# Designing a minibinder against CheW

The target was the CheW protein from an unclassified Alcanivorax.

Target sequence: MEANQLICTFSVAEKHYGVVVDHVQEVLANHQITDIPLAPPGVLGLMNIRGRIVPAIALRKVLRLPGENEDDNTINIIINHGGEQVGLMVDRIGDIVSVLPEEIEPPPETLKGAPRKFMRGVFPVQGTLYLLLDLDTLLADELCSRSASRAAHSLLQ

Starting binder sequence: NKLRELYREKLLRQFQRIARRFGFGYKSWAELLAAFEKFMADTADQLPDPDDPEDRAEILLSQ

Folding the sequences together gives this model.
């Protein structure tokens, strides 16, 4: 028996994304993020959430999106995946939407600025396209620890 | 006390696992421990107080 996917939607740098709700523990606004020496560029810092240490992932940097994170208006989506907790720092939280699995299509080949490796697919909600994150790939040790903020200009012309 | 020390050891292990998984740039145990100590000091207000009975219960439940 196959059920619809429940997806928690959000935005970063005015682009629309989603994650499967099953992995979402909670959403925290303006929680203190502690800067830690020698953290990789993809990790903004660490949070203490009820006695648990949770890294705050600089999703803007991981996805190679423009702009800077806001210090005094932060939103973190706390993901629990494979026994690991991480916070995905986003600009705005959206609605939870229900999507049929067959409505999720592969990411467009022309998607610029976002690593396709982190995307499971794309889906429409009322005419707006959302990119579904691949949490397995995003939370893989080697991909998160690389220099994800390394600026790369794709020069086709 | 023993509860405070056990709780600190649990947090240190979490810190180590996170640092390894996400590739923090520590070159020695001493660097890692110094960063952990800084983290603990910077978040002291957010940690349960073992001397407070309500916080003490929270610590025991988190084990």
């Amino acid at each position: 028996m196959e059920a619809n996917q429940l997806i928690c939607t959000f935005s970063v740098a005015e682009k629309h994304y989603g994650v499967v709700v099953d992995h979402v523990q909670e959403v925290l606004a303006n929680h203190q993020i502690t800067d830690i020496p020698l953290a990789p560029p993809g990790v903004l810092g660490l949070m203490n959430i009820r006695g648990r240490i949770v890294p705050a992932i600089a999703l803007r940097k991981v996805l190679r999106l423009p702009g800077e994170n806001e210090d005094d208006n932060t939103i973190n989506i706390i993901i629990n995946h494979g026994g690991e907790q991480v916070g995905l720092m986003v600009d705005r939280i959206g609605d939870i939407v229900s999507v049929l699995p067959e409505e999720i299509e592969p990411p467009p080949e022309t998607l610029k600025g976002a690593p396709r490796k982190f995307m499971r697919g794309v889906f429409p909600v009322q005419g707006t396209l959302y990119l579904l994150l691949d949490l397995d790939t995003l939370l893989a040790d080697e991909l998160c620890s690389r220099s994800a903020s390394r600026a790369a200009h794709s020069l086709l012309q | 006390n023993k509860l405070r020390e056990l709780y600190r050891e649990k947090l240190l292990r979490q810190f180590q696992r996170i640092a390894r998984r996400f590739g923090f740039g520590y070159k020695s145990w001493a660097e890692l421990l110094a960063a952990f100590e800084k983290f603990m000091a910077d978040t002291a207000d957010q940690l349960p107080d073992p001397d407070d009975p309500e916080d003490r219960a929270e610590i025991l439940l988190s084990q």

All structures and binding outcomes described here were predicted by computation, and none was measured in an experiment.

## Helices 2 and 3

Trial 1 mutated binder Phe39 to Ala, removing a helix 2 ring that lay against target Thr34, Ile36, Leu46 and Ile53. The result was a poorer predicted binder. Alanine only grazed Thr34 and Ile36, and was probably too small to cover this largely hydrophobic patch.

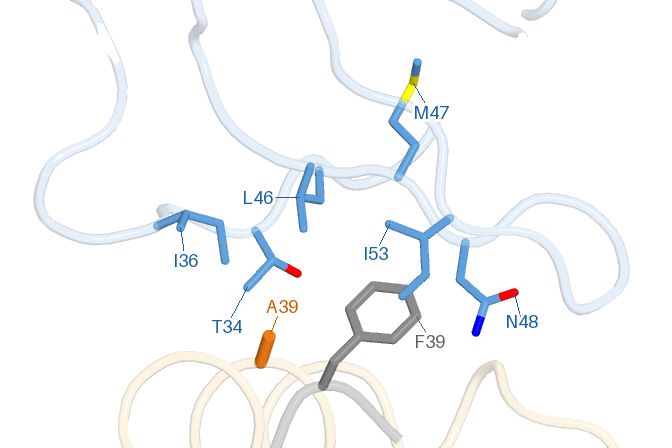
Binder Phe39 (gray) to Ala (orange), with target residues in blue, including Thr34, Ile36, Leu46 and Ile53. Only one of the repeated predictions is pictured each time, with dashes for its possible hydrogen bonds; only those that persist from model to model count as bonds in the text.

Trial 2 changed binder Ser62 to Ala, at a helix 3 position with no lasting target contact. Predicted affinity was essentially unchanged. Alanine did not engage the target either, and the starting design remained the running best.

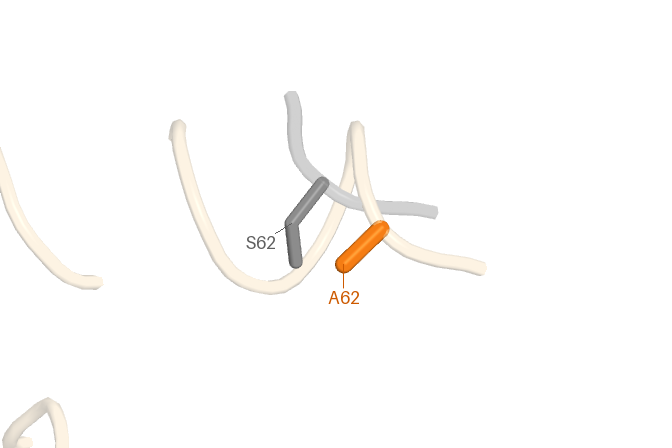
Binder Ser62 to Ala, with the old binder overlaid on the new pose and no target residue close enough to draw.

## Helix 1 and the loops

Trial 3 mutated binder Phe24 to Tyr, in a loop where the ring rested on target Ile36, Ala39, Pro40 and Val43. This was expected to reduce affinity. Tyrosine kept those neighbors and added target Leu38 and Leu46, so contacts alone did not explain the loss. Its hydroxyl may have been costly to bury among nonpolar groups.

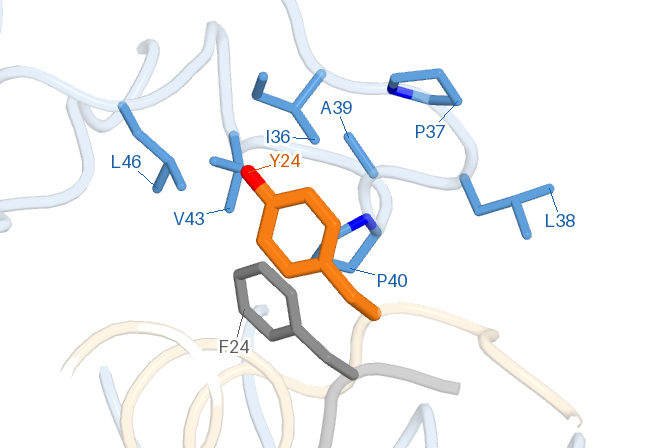
Binder Phe24 to Tyr, near target Ile36, Ala39, Pro40 and Val43.

Trial 4 changed binder Leu11 to Gln, replacing a helix 1 side chain that touched target Ile53. This gave a predicted gain and became the running best. Glutamine lay against target Gly51 and hydrogen-bonded to its backbone, while binder Tyr7 and Thr43 gained bonds to the target's Arg50 backbone and Asn48, respectively. An amide probably suited this loop because it could pair with backbone groups, which leucine could not.

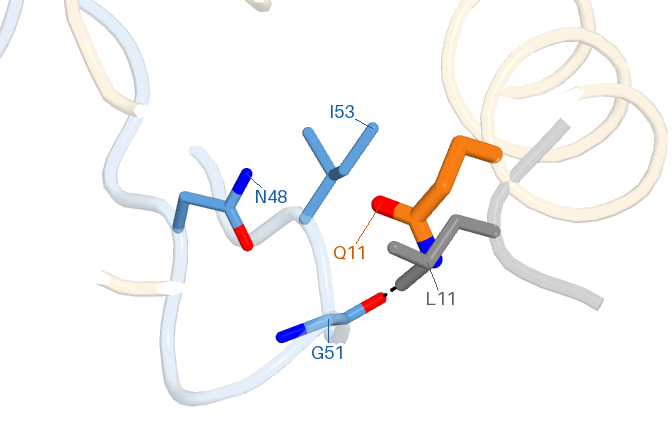
Binder Leu11 to Gln, with target Asn48, Gly51 and Ile53.

Trial 5 combined two binder loop mutations, Phe24 to Ile and Pro48 to Ala. The phenylalanine had contacted target Ile36, Ala39, Pro40 and Leu46, and the proline target Arg50. The predicted loss was large. Isoleucine reached target Leu38 but lost Pro40 and Leu46, alanine merely brushed target Arg50 and Gly51, and binder Gly25 lost its backbone hydrogen bond to Leu38. Either mutation could have contributed.

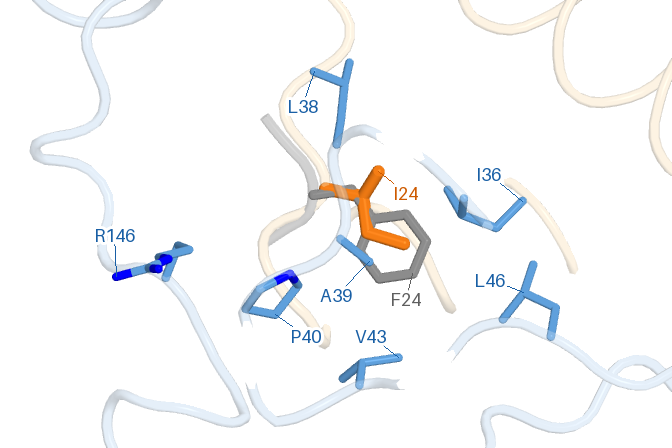
Binder Phe24 to Ile, beside target Ile36, Leu38, Ala39 and Pro40.

Trial 6 paired binder Arg17 to Glu with Leu47 to Met. The arginine had formed a salt bridge with target Glu84, and the leucine had skimmed target Asn48 and Gly51. Predicted binding stayed about level, and neither mutation was kept. Glutamate made no stable contact, while methionine settled against Gly51. The bridge was perhaps dispensable, or the two effects canceled.

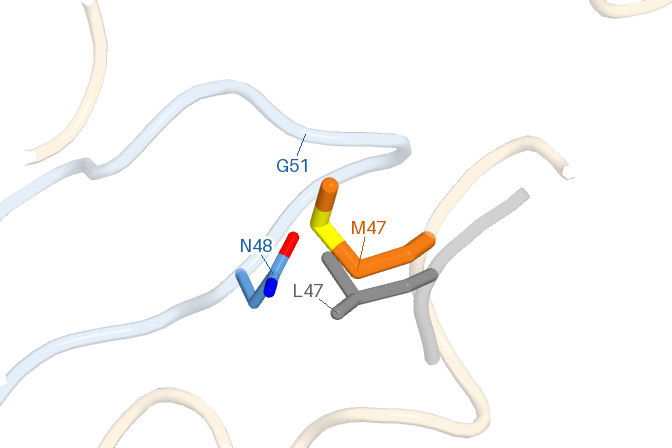
Binder Leu47 to Met, with target Asn48 and Gly51.

Trial 7 mutated binder Tyr26 to Phe. This loop tyrosine had rested on target Leu38 and hydrogen-bonded to the backbone of target Pro37. The variant was a better predicted binder and became the running best. Phenylalanine kept the Leu38 contact without the bond, suggesting that the hydroxyl had not repaid the cost of shedding water. Shifts elsewhere may also have helped: binder Tyr7 switched to target Asn48, and binder Lys10 bonded to the target's Gly51 backbone.

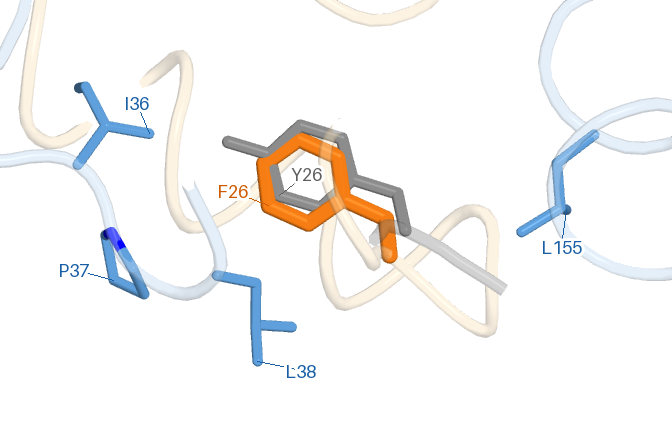
Binder Tyr26 to Phe, near target Pro37 and Leu38.

Trial 8 shortened binder Ile18 to Val, where helix 1 lightly touched target Leu46, Ile53 and Pro55. Expected affinity hardly moved, and isoleucine stayed. Valine and binder Phe15 both nestled against Ile53, so small adjustments may have made up for the missing carbon.

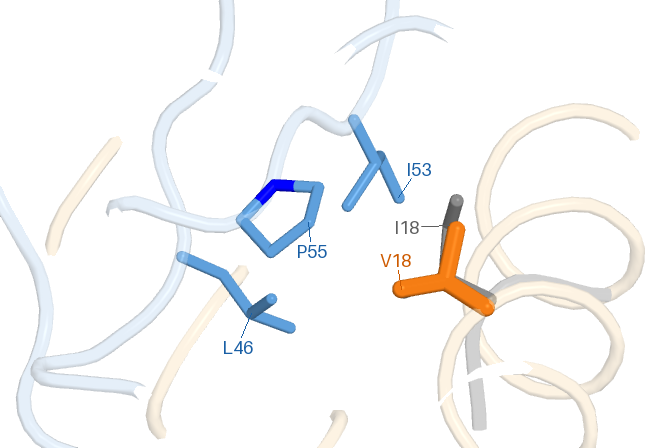
Binder Ile18 to Val, with target Leu46, Ile53 and Pro55.

Trial 9 changed binder Gly25 to Pro, at the loop position whose backbone hydrogen-bonded to that of target Leu38. A predicted loss followed. Proline touched Leu38, but the bond disappeared. With no amide hydrogen and a constrained backbone, proline probably could not support this pairing.

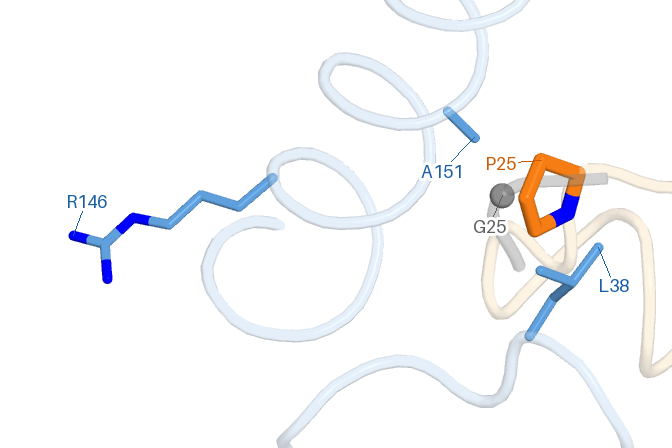
Binder Gly25 to Pro, with target Leu38, Arg146 and Ala151.

Trial 10 made the binder mutation Phe24 to Ile alone, replacing a ring that now contacted target Ile36, Ala39 and Pro40. It was expected to reduce affinity. Isoleucine exchanged Pro40 for target Leu38, and binder Gly25 again lost its backbone bond, suggesting that a branched side chain seated the loop less well than a flat ring. The larger loss in trial 5 hinted at an added cost from binder Pro48 to Ala, although the running best had since changed.

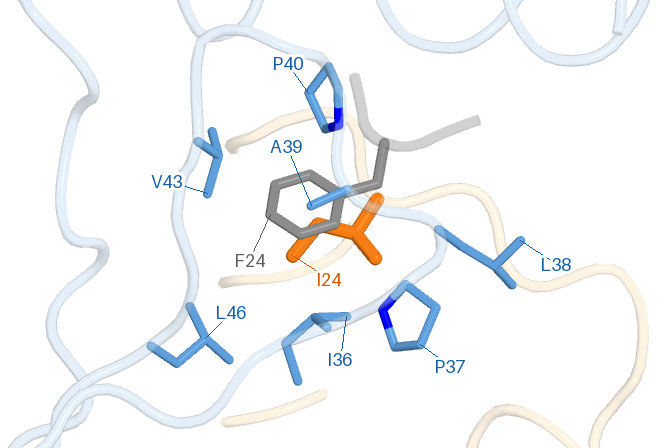
Binder Phe24 to Ile, near target Ile36, Leu38, Ala39 and Pro40.

Trial 11 mutated binder Arg17 to Gln, neutralizing a salt-bridge partner of target Glu84. There was no clear predicted change, and arginine was retained. Glutamine found no steady partner, which supported the inference from trial 6 that this bridge added little.

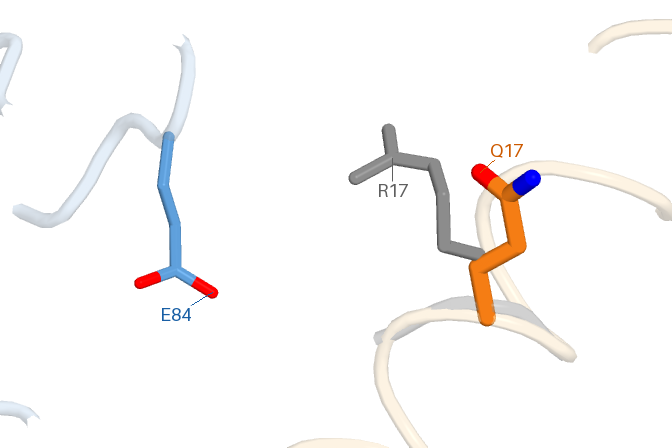
Binder Arg17 to Gln, with target Glu84.

Trial 12 combined binder Arg20 to Leu with Phe26 to Tyr. The old side chains had touched target Leu156 and Leu38, respectively. Together the mutations made a far poorer predicted binder. Leucine contacted target Ala152 instead, and tyrosine restored the bond to the target's Pro37 backbone, while binder Tyr7 and Lys10 lost their hydrogen bonds. Reversing trial 7 probably explained part of the loss, but the position 20 mutation was never tested alone.

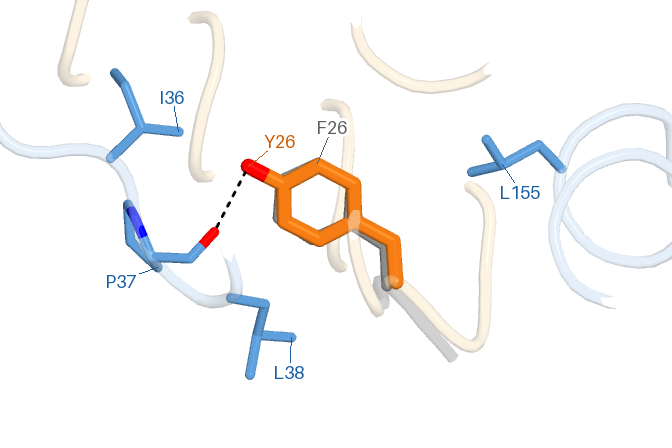
Binder Phe26 to Tyr, beside target Pro37 and Leu38.

Trial 13 changed binder Arg21 to Gly in helix 1. The arginine had lain against target Glu84 in a salt bridge, and its backbone had hydrogen-bonded to target Ser145. The outcome was a predicted loss. Glycine kept neither interaction and scarcely reached target Cys144. Both the missing contacts and glycine's tendency to loosen helices may have mattered.

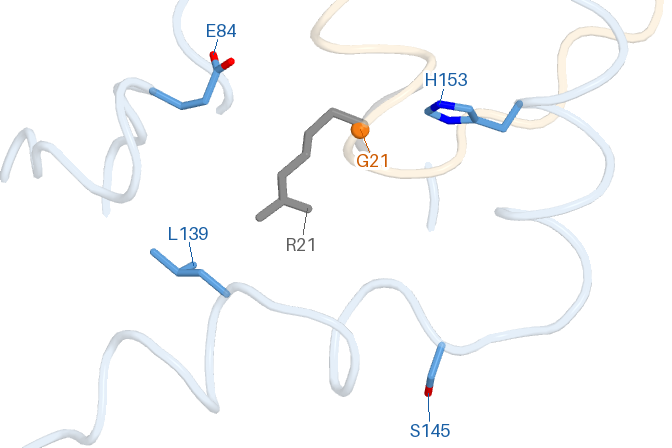
Binder Arg21 to Gly, near target Glu84, Leu139 and Ser145.

## Around target Asn48 and Gln32

Trial 14 mutated binder Tyr7 to Trp, replacing a helix 1 residue hydrogen-bonded to target Asn48. The mutation was expected to reduce affinity. Tryptophan leaned on target Gly51 without that bond, and binder Lys10 lost its bond to the Gly51 backbone. The bulkier ring may have disturbed the polar contacts along this target loop.

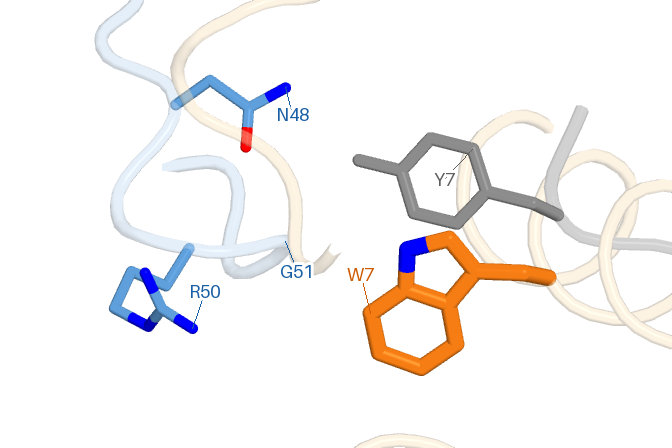
Binder Tyr7 to Trp, with target Asn48, Arg50 and Gly51.

Trial 15 changed binder Leu47 to Gln and Pro48 to Leu. Neither loop residue held a persistent target contact in the running best. The pair was expected to enhance affinity and was carried forward. Leucine lay against target Arg50 and Gly51, glutamine just reached target Asn48, and binder Gln11 replaced Tyr7 in bonding to Asn48. The added packing or a less constrained loop could have helped, but neither mutation could be credited alone.

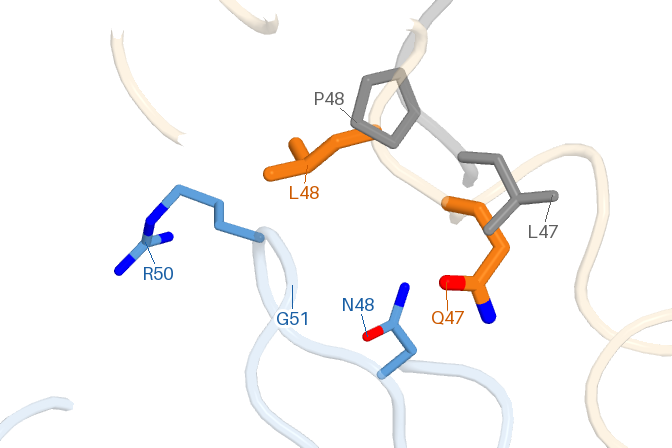
Binder Leu47 to Gln and Pro48 to Leu, with target Asn48, Arg50 and Gly51.

Trial 16 mutated binder Asp42 to Ala, at a helix 2 position whose backbone hydrogen-bonded to target Gln32. Predicted affinity was much the same, so the running best stood. Alanine preserved the bond, presumably because it did not depend on the side chain.

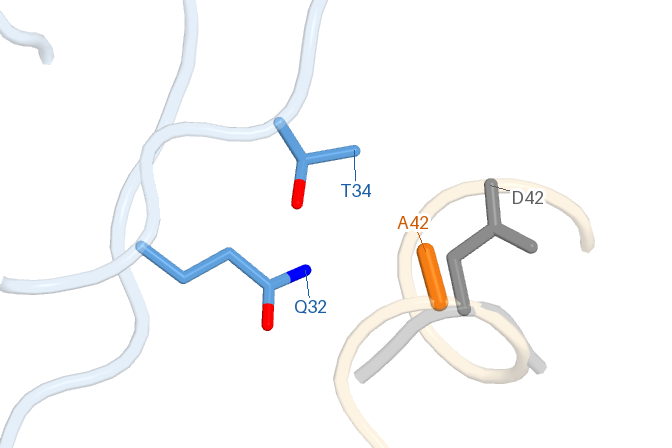
Binder Asp42 to Ala, with target Gln32 and Thr34.

## The interface as a whole

The overall best design came from trial 15 and carried Leu11 to Gln, Tyr26 to Phe, Leu47 to Gln and Pro48 to Leu. It was a far better predicted binder than the start, and its interface was modeled with confidence.

Final binder sequence: NKLRELYREKQLRQFQRIARRFGFGFKSWAELLAAFEKFMADTADQQLDPDDPEDRAEILLSQ

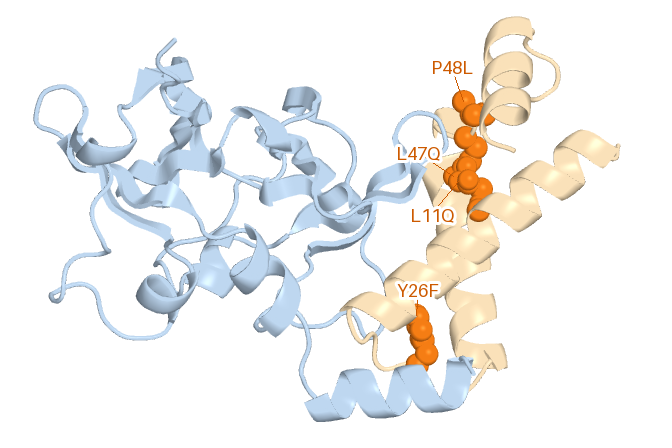
The final complex, with the target pale blue, the binder pale orange and the mutated side chains as orange spheres.

The predictions favored plain aromatic rings against the target's hydrophobic surface: binder Phe24 on target Ile36, Ala39, Pro40 and Val43, binder Phe26 on target Leu38, and binder Phe39 on target Ile36, Leu46 and Ile53. Binder Phe15 and Phe22 extended this packing, and binder Gln14 bonded to the target backbone, but these were never varied.

Around that core, the predictions preferred binder Gly25 for backbone pairing, Gln11 for hydrogen bonding, and Arg21 facing target Glu84. They also favored binder Gln47 and Leu48 together beside the target's Asn48 to Gly51 segment. Binder positions 17, 18, 42 and 62 tolerated the substitutions tried.

The binder changes predicted to be best avoided were alanine at 39, tyrosine or isoleucine at 24, proline at 25, glycine at 21, tryptophan at 7, and tyrosine at 26, especially alongside leucine at 20.